# Side-chain replacements in a minibinder against a Chitinophagaceae thioesterase

The target was a thioesterase from Chitinophagaceae, possibly a single domain of the full protein. The site lay along a helical stretch near its C-terminus and the neighboring loops, and the 65-residue minibinder faced it mainly with a β-sheet. Nothing was measured: all structures and outcomes here came from computational prediction.

Target sequence: MQHLLESFYTVRFSDCDPFRHLNNARYIDYFLNAREDHLKHYYDMDLATFYKKGSGWVVVQHEINYLRPAAFNEKICIRTGLLEISSEHLLVEMTLLDEKKSQLKALMHTTFTPVSLNTGKREAHSNEFMEFISDKALADVDKEAISVKERIEYWQQIIRPLAITQSIIIK

Starting binder: MITLEEARRRFPDADRVRVYPVPVDPDLRAVVLLYIRGDRRDRVWLYFDREGRLVDANVIKSPRR

Every replacement was made in the binder. Each design was built from and compared with the baseline, meaning the best design up to that point.

## Position 60 and the flanking arginines

With Val22→Ile, Leu28→Thr and Ile60→Asp, the modelled complex appeared less stable than the baseline. It could not be posed reliably, so only the old contacts offered clues. Val22 had grazed target Ile158, Leu28 had rested on target Leu162, and Ile60 had lain against target Glu153 and Gln157. A carboxylate beside Glu153 was a plausible liability, though any of the replacements could have contributed.

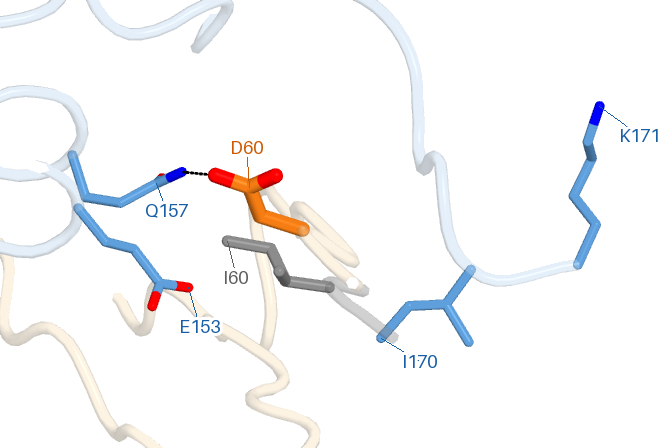
Ile60→Asp near target Glu153 and Gln157, with the old side chain gray, the new one orange and target residues blue. Each close-up shows one of several predicted models, with close polar atoms joined by dashes; a bond that most other predictions lack is treated as absent in the text.

Ile60→Asn alone was predicted to lower affinity, and again the binder's placement was uncertain. Asparagine is neutral, so charge repulsion could not explain this result. Losing a nonpolar surface against the side chains of target Glu153 and Gln157 was the likelier cost.

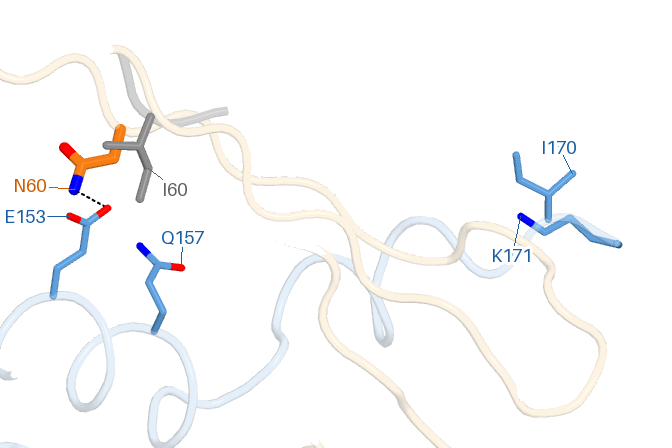
Ile60→Asn beside target Glu153 and Gln157.

Carrying Arg16→Phe and Arg43→Lys, the binder was expected to bind worse than the baseline. Arg16 had formed salt bridges with target Asp142 and Glu144, and Arg43 with target Glu153. Lysine kept a positive charge while phenylalanine removed one, which made position 16 the stronger suspect, but there was no dependable structure to check.

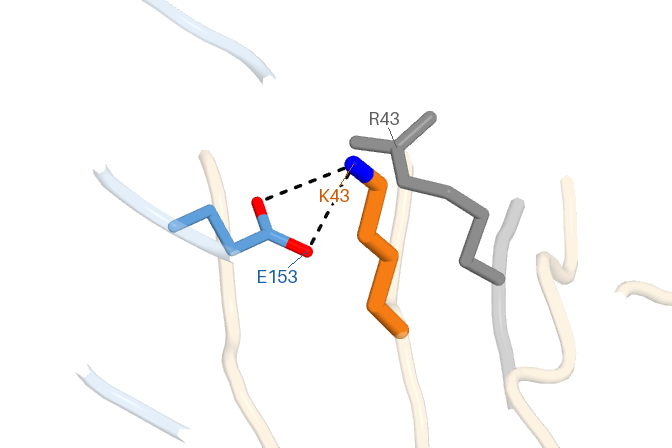
Arg43→Lys next to target Glu153.

## Strand 1 and the surface around target Ile158

With Arg16→Leu, Tyr20→Glu and Tyr47→Asn, the predicted complex seemed far more loosely bound and had no well-defined arrangement. Tyr20 had packed against target Asp140 and Tyr154, while Tyr47 had hydrogen-bonded to target Gln157 and touched Leu162. Removing both rings and a positive charge, while adding an acid near the acidic loop, probably compounded the damage.

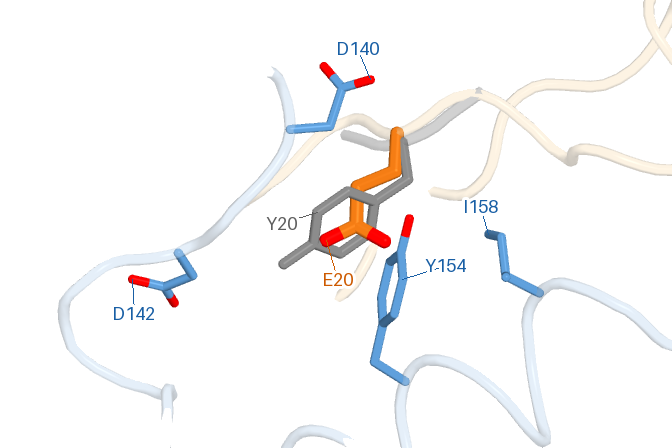
Tyr20→Glu, laid onto the earlier design's pose, with target Asp140, Asp142, Tyr154 and Ile158.

Tyr20→Val, Pro23→Gly and Ala30→Val gave a complex computed to be less stable, with an unresolved binding mode. Pro23 had sat against target Ile158, which Ala30 only brushed. Valine has less reach than tyrosine and glycine loosens a loop, so poorer packing was a reasonable guess.

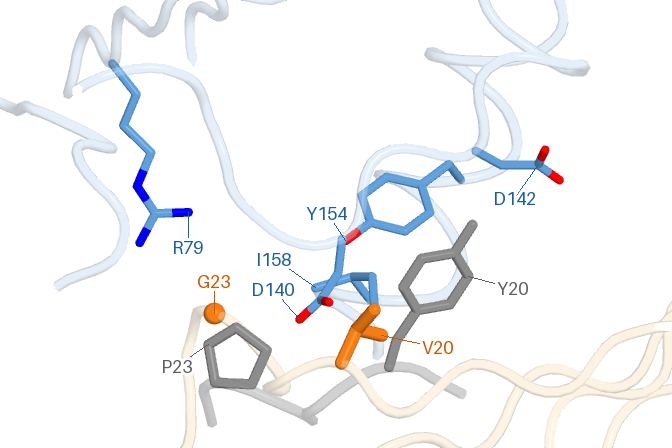
Tyr20→Val and Pro23→Gly with target Asp140, Tyr154 and Ile158.

The design combining Arg16→His, Tyr20→His and Ala30→Ile was predicted to be affinity-lowering. No trustworthy pose emerged. Histidine is mostly uncharged at neutral pH, so it may have substituted poorly for arginine opposite target Asp142 and Glu144, and its ring offers less surface than tyrosine's.

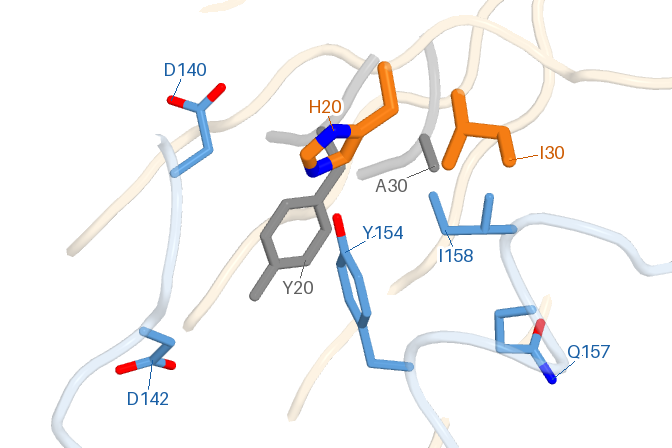
Tyr20→His and Ala30→Ile with target Asp140, Tyr154 and Ile158.

Carrying Pro23→Phe, Leu28→Ile and Ile60→Gln, the binder was modelled to bind worse, and it did not settle convincingly on the target. The loop residues that had met target Ile158 and Leu162 stayed nonpolar but changed shape. Position 60 was polar again, which fitted the asparagine result without proving it responsible.

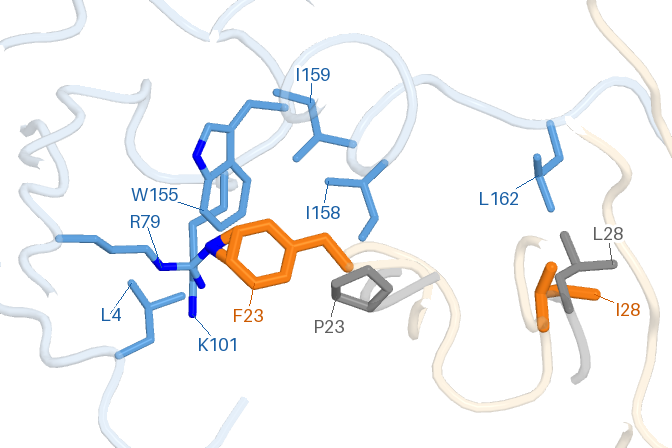
Pro23→Phe and Leu28→Ile near target Ile158, Ile159 and Leu162.

With Ala30→Ser alone, the complex seemed more loosely bound in the prediction, and its geometry was uncertain. Alanine's marginal contact with target Ile158 hardly explained this. The position may have been too confined for anything larger, even an added hydroxyl.

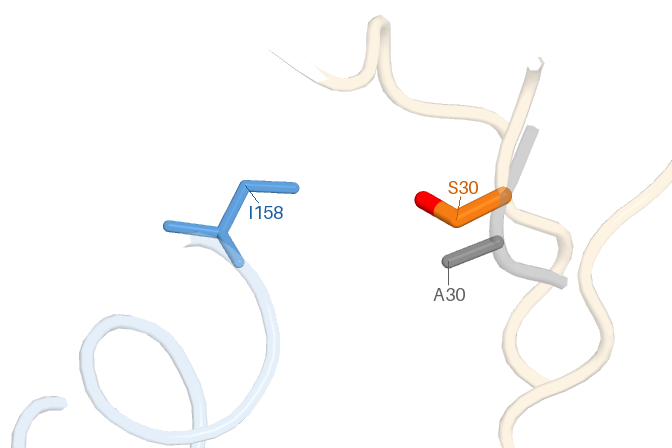
Ala30→Ser beside target Ile158.

With Tyr20→Phe, Pro23→Gly and Ala30→Leu, the modelled complex appeared much less stable and could not be placed with confidence. Phenylalanine retained a ring for target Tyr154, but glycine removed the side chain facing target Ile158 and leucine added bulk nearby. Their separate effects remained unknown. The starting design was still the baseline.

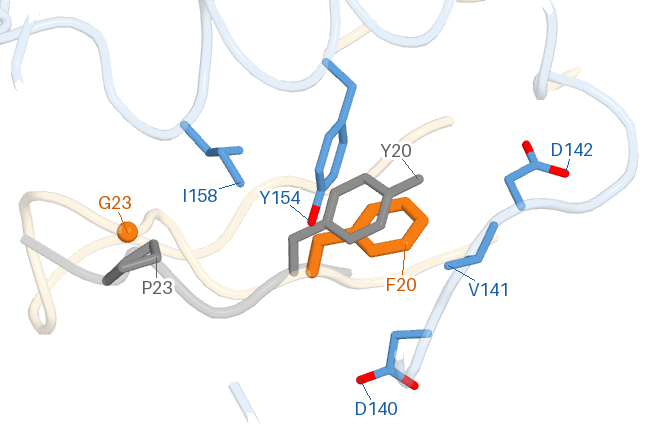
Tyr20→Phe and Pro23→Gly with target Asp140, Tyr154 and Ile158.

## The sheet opposite target Glu153

Leu33→Ala with Ile60→Val was predicted to enhance affinity, and the pair was carried forward. Position 33 had no steady contact with the target before or after. Val60 still packed against target Glu153 but no longer reached Gln157, and binder Arg43 lost its packing on Glu153. These contacts did not explain the gain, and neither replacement could be credited alone. Valine did preserve the nonpolar, β-branched character that suits a strand, unlike the polar residues tried there.

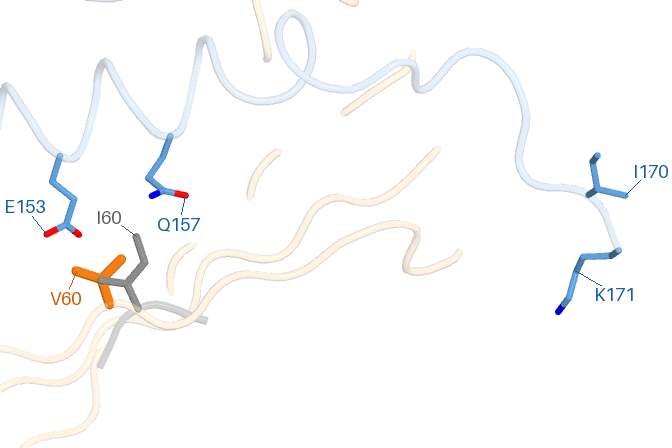
Ile60→Val beside target Glu153 and Gln157.

Carrying Arg18→Lys, Tyr20→His and Trp45→Asn, the binder was expected to bind far worse than the new baseline, with no credible pose. Arg18 had paired with target Asp142. Trp45 had hydrogen-bonded to target Glu153 while lying across Tyr154 and Gln157. Asparagine can donate a hydrogen bond but cannot cover that surface, a likely cost alongside the smaller ring at position 20.

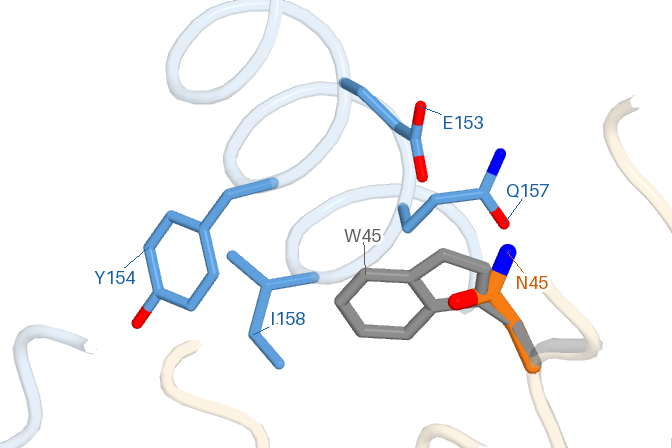
Trp45→Asn, laid onto the earlier design's pose, with target Glu153, Tyr154 and Gln157.

## The loop after strand 1 and the tyrosines

With Val24→Asp, the predicted complex seemed far more tightly bound, and this design became the baseline. Valine had only skimmed target Ile158, whereas aspartate formed salt bridges with target Arg79 and Lys101. Those apparently outweighed the like charge of nearby target Glu6.

Binder Tyr20 also gained packing on target Ile158, and binder Tyr47 and Asn58 on target Arg160. Since this was a lone replacement, the gain belonged to it, perhaps because anchoring the loop helped seat the whole sheet.

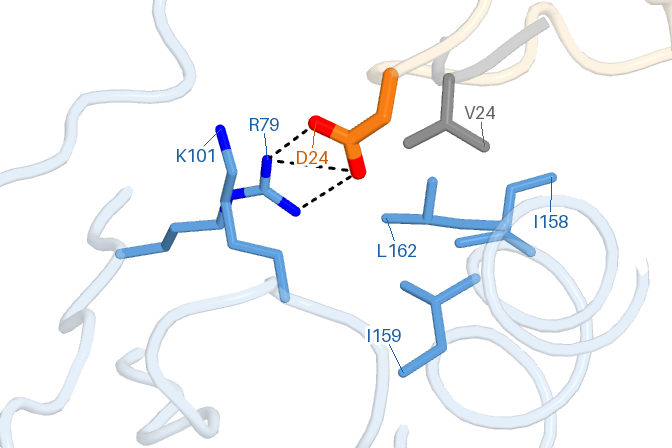
Val24→Asp with target Arg79, Lys101 and Ile158.

Arg16→Asn with Tyr47→Phe made the computed complex less stable. Asn16 lost the salt bridges to target Asp142 and Glu144. Phe47, lacking the hydroxyl, lost the hydrogen bonds to target Gln157, along with packing on Arg160, and kept only Pro161. The binder shifted: its Arg43 regained packing on target Glu153, but its Tyr20 left target Ile158 and its Asn58 left target Arg160. Either set of lost polar contacts could have driven the decline.

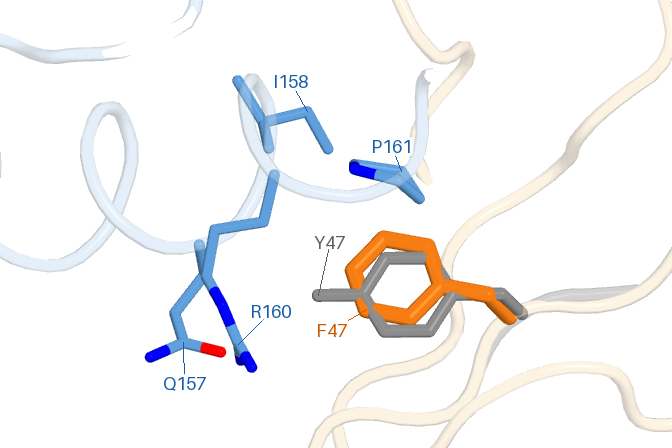
Tyr47→Phe with target Gln157, Arg160 and Pro161.

The Tyr20→Ile and Ala30→Lys design was predicted to lower affinity sharply, leaving the binding mode undetermined. Tyr20 had by then spanned target Asp140, Tyr154 and Ile158, a reach isoleucine was unlikely to match. Lysine also put a long, charged chain where alanine had just met target Ile158.

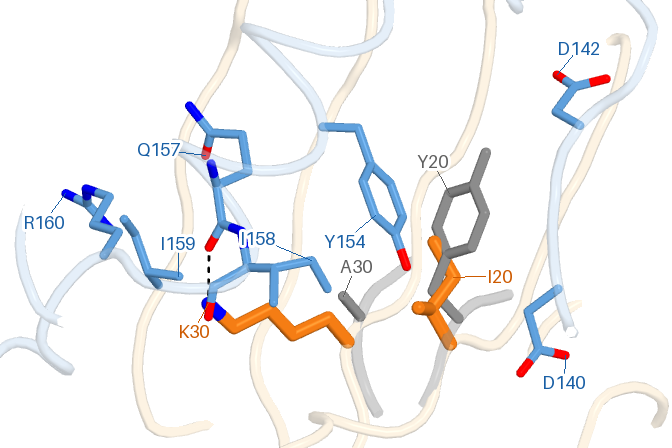
Tyr20→Ile and Ala30→Lys with target Asp140, Tyr154 and Ile158.

## The rim and the target's acidic loop

Carrying Arg41→Leu, the binder was modelled to bind about like the baseline, and the replacement was not kept. Neither side chain held a steady contact with the target. Elsewhere, binder Arg43 gained a salt bridge to target Glu150 while binder Arg18 lost its bridge to target Asp142, possibly an even trade.

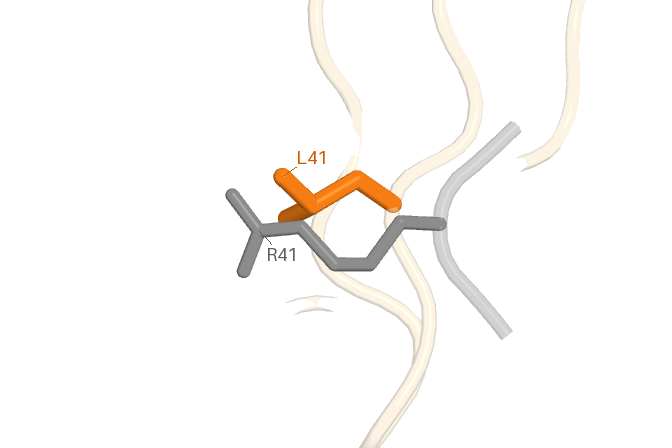
Arg41→Leu, with no target residue close enough to be drawn.

With Arg16→Lys, Pro21→Glu and Ala57→Glu, the complex seemed more tightly bound in the model, and all three entered the baseline. Lys16 preserved the salt bridges to target Asp142 and Glu144. Position 21 exchanged packing on target Asp140 for a backbone hydrogen bond to it, plausibly because proline lacks the amide hydrogen that other residues have. Glu57, like the alanine, scarcely reached target Arg160.

Binder Arg18 moved its salt bridge from target Asp142 to Asp140 and hydrogen-bonded to the backbone of target Val141. Binder Pro23 lost contact with target Met1, and binder Val60 lost an intermittent contact with target Gln157. A better fit along the acidic loop may have explained the gain, though no replacement was tested separately.

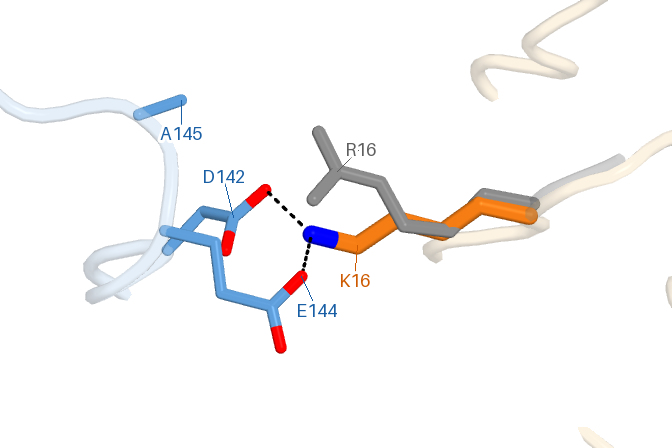
Arg16→Lys with target Asp142 and Glu144.

With Glu21→Met and Leu28→Ile, the predicted complex appeared about as stable as the baseline, which was retained. Met21 kept the backbone hydrogen bond to target Asp140 and added packing there, suggesting that the bond did not depend on glutamate. Ile28 lost leucine's contact with target Pro161, while binder Pro23 regained target Met1. These changes may have cancelled out.

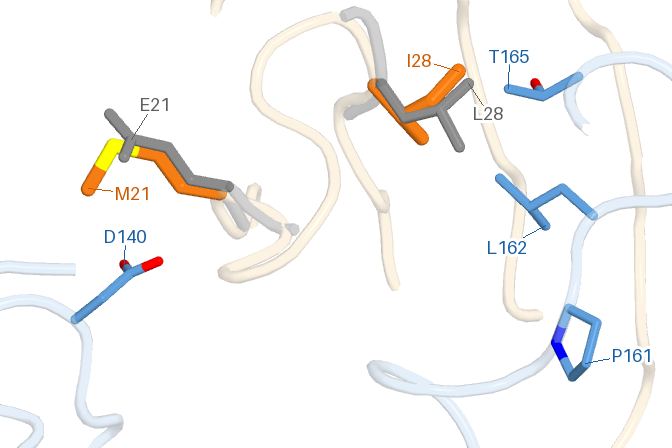
Glu21→Met and Leu28→Ile with target Asp140, Pro161 and Leu162.

## What this target wants from a binder

The best design carried Arg16→Lys, Pro21→Glu, Val24→Asp, Leu33→Ala, Ala57→Glu and Ile60→Val. It was predicted to bind far better than the start, with a confidently modelled interface.

Final binder: MITLEEARRRFPDADKVRVYEVPDDPDLRAVVALYIRGDRRDRVWLYFDREGRLVDENVVKSPRR

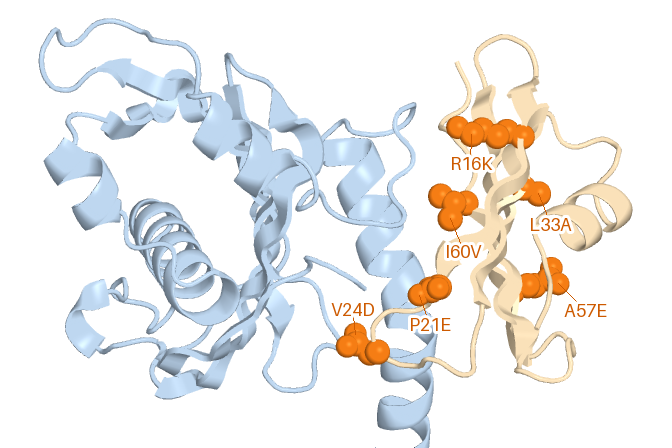
The final complex, with the target pale blue, the binder pale orange and side chains that differ from the start as orange spheres.

The predictions favored charges matched to each patch. The clearest case was binder Asp24, which in the final model paired with target Arg79. Positive side chains at binder positions 16 and 18 suited the target's Asp140, Asp142 and Glu144, helped by a free backbone amide at binder position 21. Binder Arg43 paired with target Glu153, and binder Asp56 with target Arg160.

In the center, the models favored large aromatics: binder Tyr20 against target Tyr154 and Ile158, binder Trp45 across target Glu153, Tyr154 and Gln157, and binder Tyr47 hydrogen-bonding to target Gln157, as binder Asn58 also did. Binder Pro23 and Val60 supplied compact nonpolar packing on target Ile158 and Glu153, respectively.

The predictions argued against a polar residue at binder position 60 or anything larger than alanine at 30. They also disfavored removing the charge at 16 or replacing Pro23 or the central aromatics, although that evidence came only from combined replacements.